Mutating a nanobody against a PqqD family protein

The target is a PqqD family protein: MKIKKGFILKSVSDKFIVVPVGEEAVNFNGLMTLNKSGKLLFEALQQESTIESLTELVMEKYEIDQRTAKLDVESFVKKLKDKQIIE

The starting nanobody, numbered sequentially rather than by an antibody scheme: EVQLQASGGGFVQPGGSLRLSCAASGSIFSLYRVGWFRQAPGKEREFVSAITDIDYPYSYYADSVKGRFTISRDNSKNTVYLQMNSLRAEDTATYYCAPYDFFMDWETYPYWGQGTQVTVSS

All structures and binding outcomes here are computational predictions, and none has been measured.

The binder's D55, in CDR2, only grazes the target's R67, so what does D55T do? The mutation is predicted to weaken binding, and the starting design remains the parent sequence. The mutant has no reliable modelled position on the target. Faint as the contact is, aspartate may benefit from a nearby positive charge in a way that neutral threonine cannot.

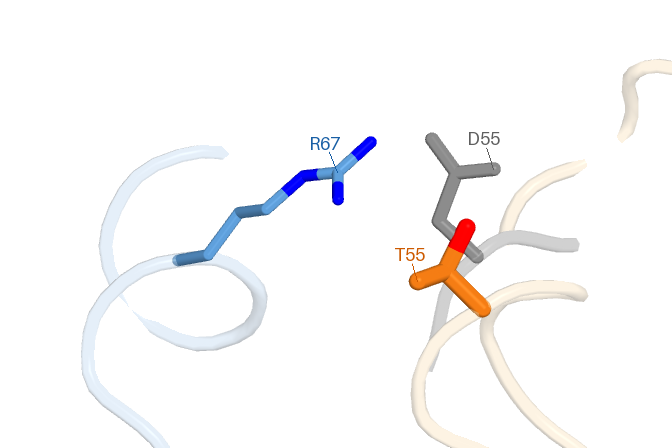
D55T beside the target's R67, with the old side chain in gray, the new one in orange and the target in blue. These views use one predicted model apiece and draw its polar contacts as dashes; the text counts only contacts that most of the models share.

The binder's Y58, in CDR2, rests on target I64 and hydrogen bonds to the backbone of E63. Its F103, in CDR3, pairs backbones with target N35 and sits among S37, G38, L41, V58, D72, V73 and F76. How do Y58F and F103Y fare together? They are predicted to be strongly deleterious, and no dependable complex emerges. One ring loses a hydroxyl while the other gains one, and this mutant alone cannot show which matters.

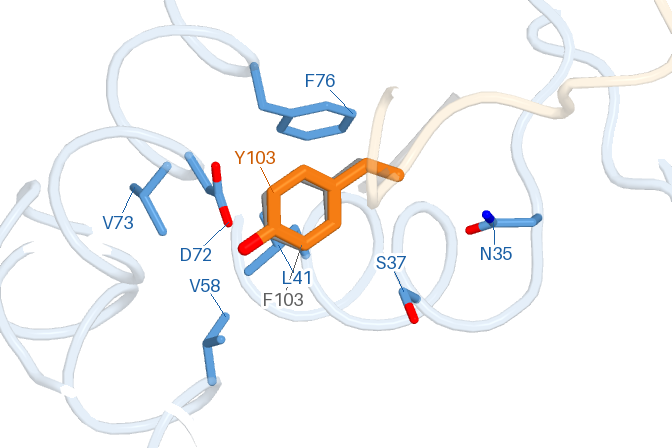
F103Y among the target's N35, S37, L41, V58, D72, V73 and F76.

What if the binder keeps Y58 and takes only F103Y, in that same pocket between the target's helices? Predicted binding is again greatly impaired, with no trustworthy placement, so F103Y is sufficient for a large loss and phenylalanine stays. The pocket's largely nonpolar lining probably offers the added hydroxyl too little room, or no hydrogen bond to repay its removal from water.

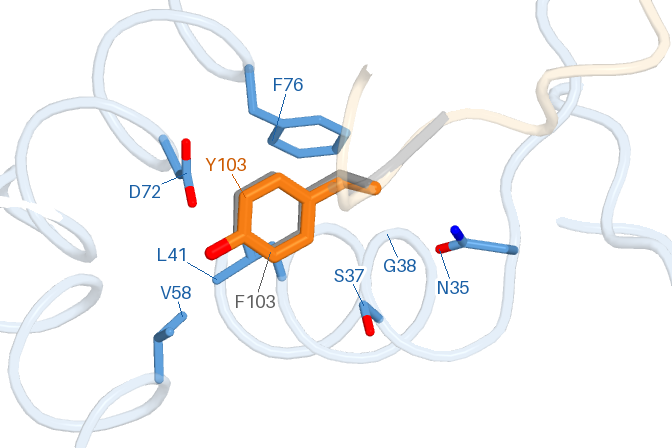
F103Y with the target's N35, S37, G38, L41, V58, D72 and F76.

Next along CDR3, the binder's M104 lies against M32 in a target strand. What follows from M104T? It is predicted to weaken binding sharply and is dropped. The modelled complex is too uncertain to supply new contacts. Threonine is short, polar and branched near the backbone, so it may fail to cover the surface that a long, flexible methionine can reach.

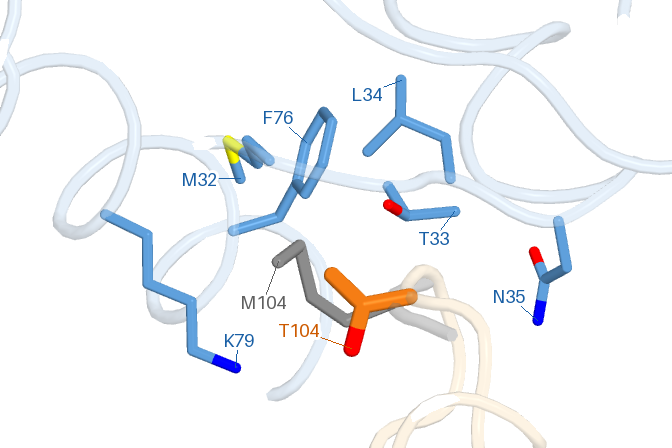
M104T near the target's M32, T33, L34, N35, F76 and K79.

In CDR1, the binder's R33 forms a salt bridge with the target's D72. How does R33N compare with the parent sequence? It is predicted to be deleterious, and its binding geometry is unresolved. Asparagine can make hydrogen bonds but has neither the charge nor the reach of arginine, which makes loss of the salt bridge a likely cause.

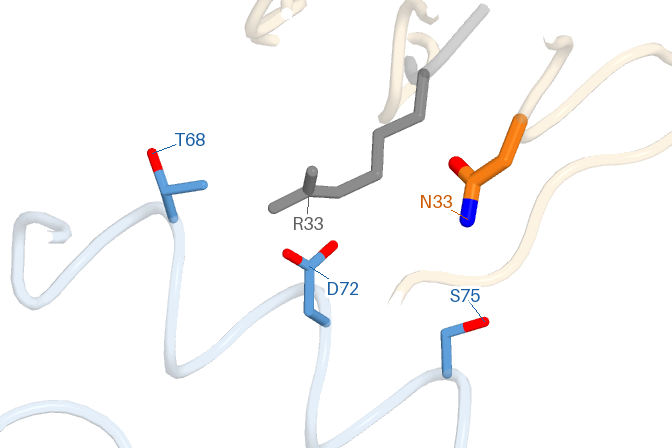
R33N with the target's T68, D72 and S75.

Suppose that same partner of target D72 becomes histidine, while the binder's T108, which leans on target T33 from CDR3, becomes leucine. What do R33H and T108L do? The pair is predicted to impair binding severely and yields no credible arrangement. Histidine, shorter and mostly uncharged, is probably a poor substitute in the salt bridge, though the bulkier leucine may contribute too.

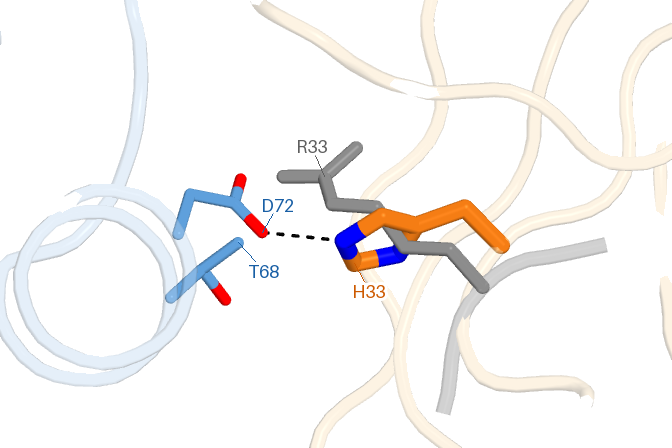
R33H with the target's T68 and D72.

The binder's D53, in CDR2, makes a salt bridge with target R67. Its F102, in CDR3, touches target S37, Y62 and D72 and hydrogen bonds through its backbone to N35. What comes of D53G with F102I? The combination is predicted to be about neutral, and the parent sequence is retained. G53 just brushes target D65 and T68, while I102 keeps only the backbone bond. Elsewhere, binder Y32 meets target T68, and binder I54 rests on target R67 and makes a backbone hydrogen bond to T68. These gains may offset the losses.

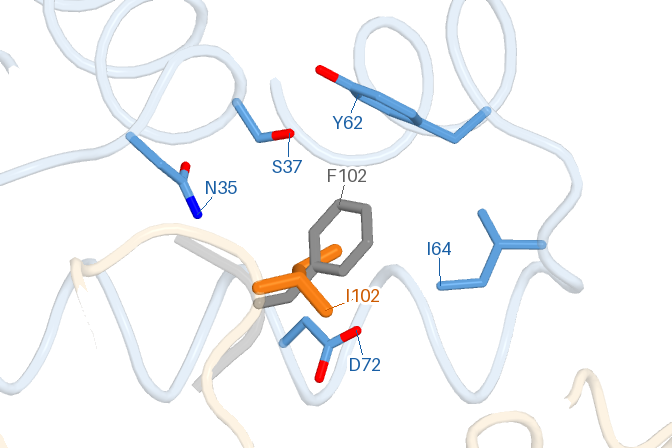
F102I among the target's N35, S37, Y62, I64 and D72.

With binder F103 filling the pocket around target L41, V73 and F76, and binder M104 lying on target M32, what is the effect of F103H plus M104F? This mutant is predicted to weaken binding and cannot be placed with confidence. A smaller, more polar ring plausibly suits the greasy pocket less well, but its effect cannot be separated from that of the rigid phenylalanine next door.

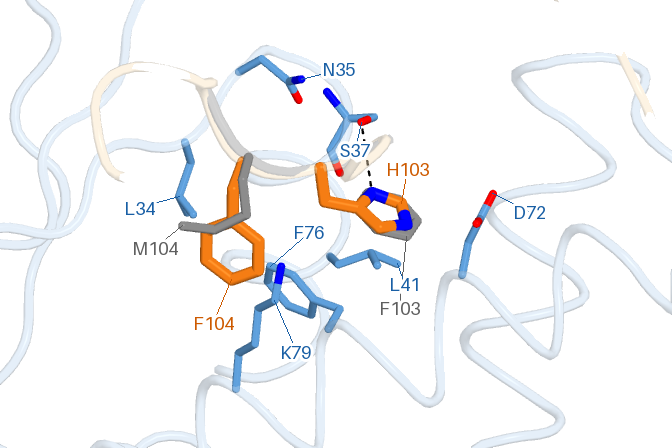
F103H and M104F with the target's L34, N35, S37, L41, D72, F76 and K79.

The binder still has F102 against target S37, Y62 and D72, and T108 against target T33. What happens with F102K and T108S? Together they are predicted to strengthen binding greatly, and this mutant becomes the parent sequence. K102 keeps the backbone bond to target N35 and the packing on Y62 and D72, while S108 only skims target T33. Binder R33 gains contact with target S75, binder Y56 hydrogen bonds to target D65 and meets L71, and binder Y58 loses its bond to target E63. Lysine may suit this spot by offering a hydrocarbon stem to the tyrosine and a positive charge near the aspartate, although no salt bridge is modelled and neither mutation can take sole credit.

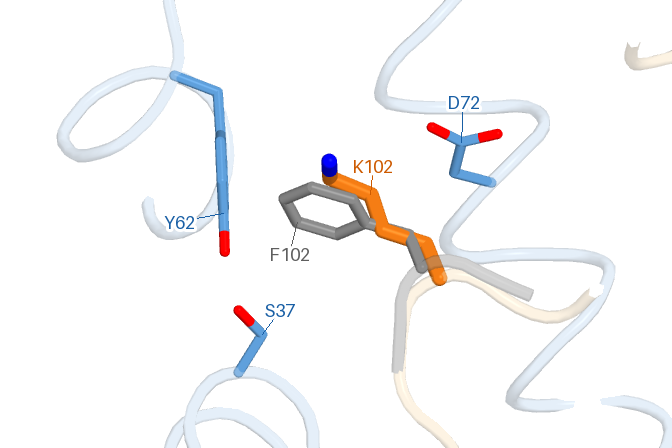
F102K beside the target's S37, Y62 and D72.

In CDR2, the binder's Y56 now hydrogen bonds to target D65 and lies across D65, R67, T68 and L71. How does Y56E fare? It is predicted to be highly deleterious, leaving no well-defined complex, so tyrosine stays. Glutamate gives up the broad ring and would bring a negative charge near the target's D65, and either change could explain the loss.

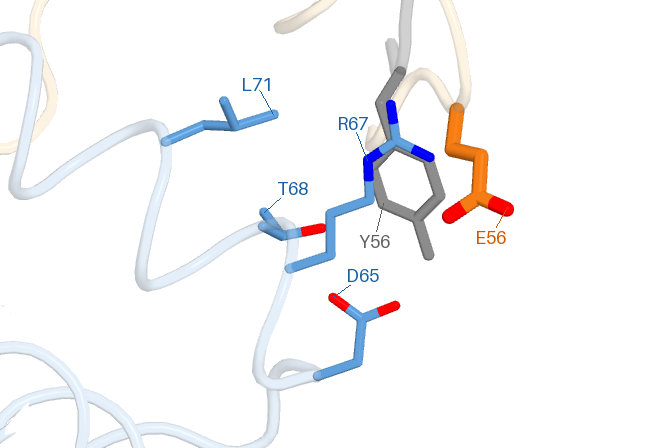
Y56E with the target's D65, R67, T68 and L71.

The binder's E107, in CDR3, sits against the target's K15 and forms a salt bridge with it. What does E107S do? It is predicted to improve binding and joins F102K and T108S in the parent sequence. S107 makes only glancing contact with target K15 and T33. Binder S108 gains a hydrogen bond to the backbone of target T33, and binder M104 leaves target M32. The smaller residue may let the loop settle along the strand, while binder D105 still supplies a charged partner for target K15.

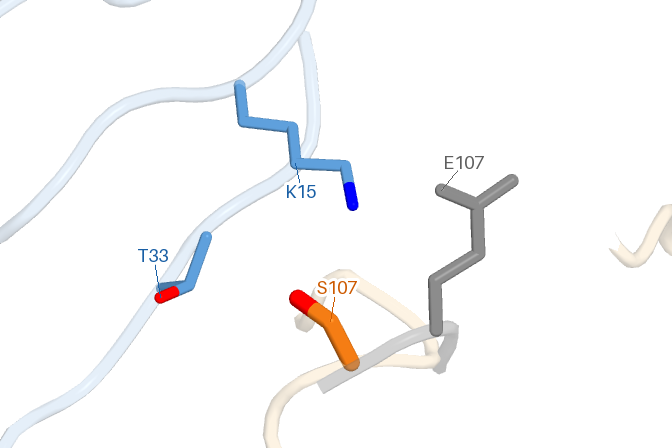
E107S near the target's K15 and T33.

Binder K102 rests on target Y62 and D72, with its backbone bonded to N35. What is the result of K102L? A large weakening of binding is predicted, and lysine is kept. Leucine makes the same contacts, but the nanobody shifts. Binder R33 loses target S75, and binder Y56 loses its bond to target D65 and its packing on R67. Binder Y32 and Y58 pick up target T68 and E63 respectively, while binder D53 comes close to the like-charged target D65. Since only one residue changes, this suggests that lysine's charge or reach provides something that nonpolar packing does not.

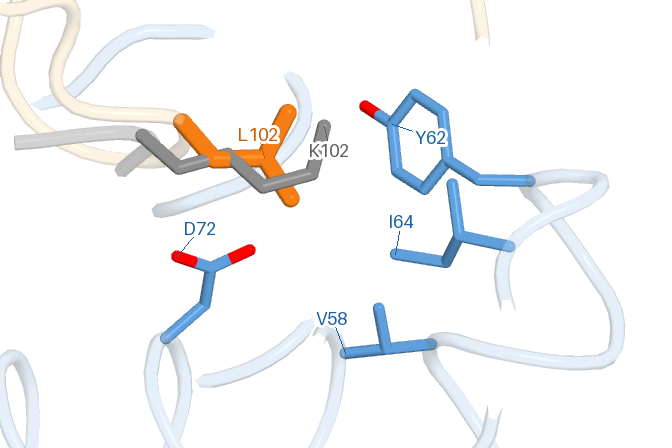
K102L among the target's V58, Y62, I64 and D72.

In the current parent sequence, binder R33 lies against target D72 and S75 and retains its salt bridge to D72. What about R33I? The mutation is predicted to impair binding heavily, and the mutant finds no convincing position on the target. As with asparagine and histidine, the likely problem is the absence of a long, positive side chain that can reach the acid.

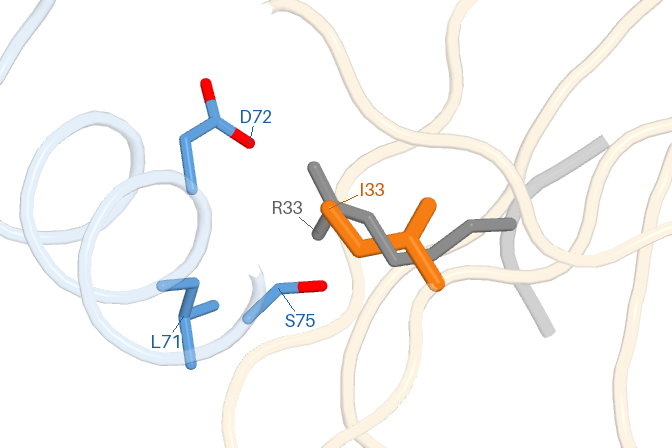
R33I with the target's L71, D72 and S75.

Binder D55 lightly touches target R67. Binder D105, in CDR3, contacts target K15 and T33, making a salt bridge to the first and a backbone-to-backbone hydrogen bond with the second. How do D55Y and D105E perform? They are predicted to be very deleterious, with no reliable contacts to inspect. Glutamate preserves the charge, but its extra length may make both interactions hard to satisfy at once. The earlier D55T result suggests that replacing D55 could also contribute.

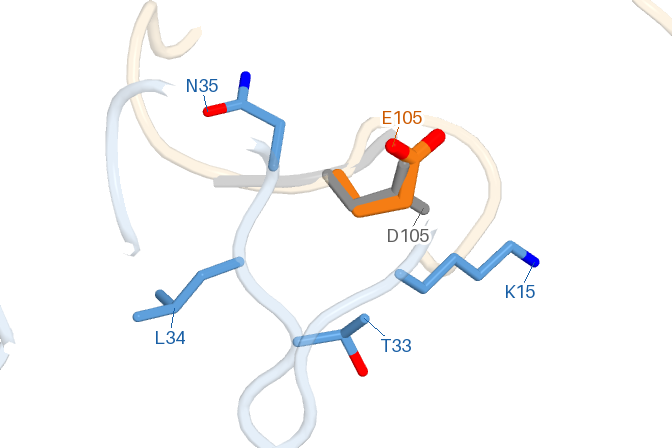
D105E beside the target's K15, T33, L34 and N35.

In CDR3, binder D101 forms a salt bridge with target K79, and the adjacent binder K102 lies on target Y62 and D72. What do D101E and K102G bring? They are predicted to weaken binding markedly and are not adopted. The bound arrangement is uncertain. Glycine removes the lysine side chain and may loosen the loop, while the longer acid could misalign its salt bridge, so either may be responsible.

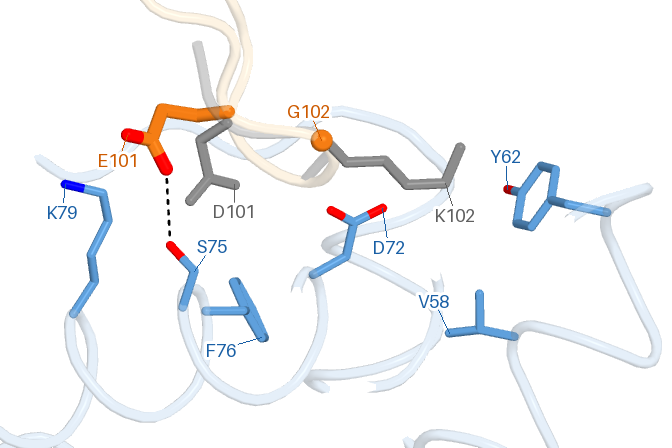
D101E and K102G with the target's V58, Y62, D72, S75, F76 and K79.

Binder R33 pairs with target D72 and touches S75, while binder D53 now rests on target L71. What is the outcome of R33M with D53P? Binding is predicted to be substantially impaired, and no clear placement results. Methionine has much of arginine's length but no charge, which fits a need for the salt bridge. Proline could also distort CDR2, so the cause remains open.

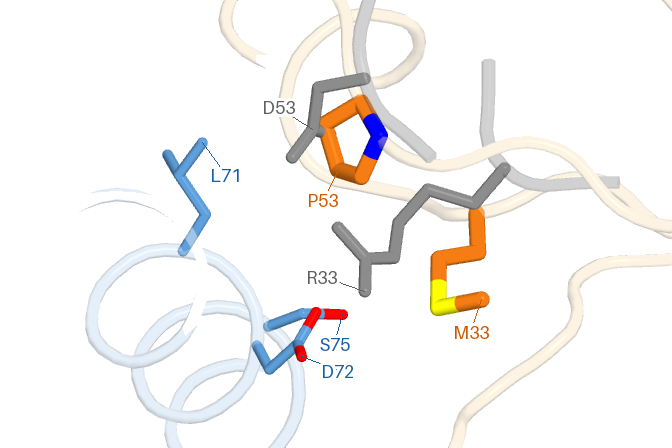
R33M and D53P near the target's L71, D72 and S75.

Binder Y56 bonds to target D65 and covers R67 and L71, and binder F103 occupies the pocket lined by target L41, V58, V73 and F76. How do Y56K and F103I compare with the parent sequence? They are predicted to be strongly deleterious and give no dependable complex. Lysine might complement the target's D65, and isoleucine remains nonpolar, but probably neither reproduces the packing of a flat ring. Their separate effects are unknown.

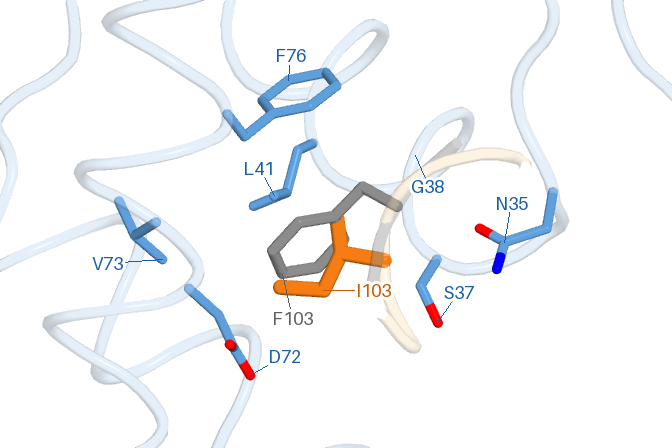
F103I among the target's N35, S37, G38, L41, D72, V73 and F76.

The best design overall carries F102K, E107S and T108S. It is predicted to bind far better than the starting nanobody, and its interface is modelled with confidence.

Its sequence is: EVQLQASGGGFVQPGGSLRLSCAASGSIFSLYRVGWFRQAPGKEREFVSAITDIDYPYSYYADSVKGRFTISRDNSKNTVYLQMNSLRAEDTATYYCAPYDKFMDWSSYPYWGQGTQVTVSS

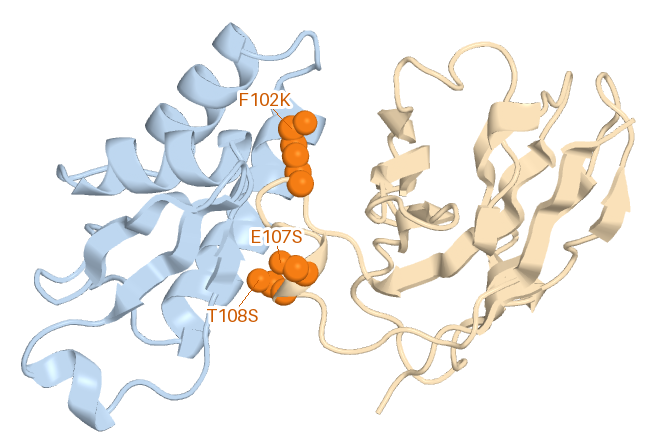
The whole final complex, with the target in pale blue, the binder in pale orange and the side chains that differ from the start as orange spheres.

The predictions favor a binder whose CDR3 places phenylalanine at 103 in the target's helical pocket and hydrogen bonds along the neighboring stretch of chain. The backbones of binder K102, F103 and M104 engage target N35, while binder D105 and S108 bond to the backbone of target T33. Methionine is preferred to threonine at 104, where it ends up against target F76 and K79. Serine is favored over glutamate at 107, whereas serine at 108 is supported only in combination with lysine at 102.

Around this core, the predictions favor matched charges: binder R33 and K102 by target D72, binder D101 by target K79, and binder D105 by target K15. In CDR2 they favor aspartate at 55 and a tyrosine at 56 that spans target D65, R67 and L71. Binder Y58 adds packing on target I64 and T68, and the binder's framework Y60 hydrogen bonds to target D72. The clearest changes to avoid in the binder are adding a hydroxyl to F103, removing the positive side chain at 33 or 102, and replacing Y56 with an acid. Lengthening D101 or D105 also looks unfavorable, though that evidence comes only from double mutants.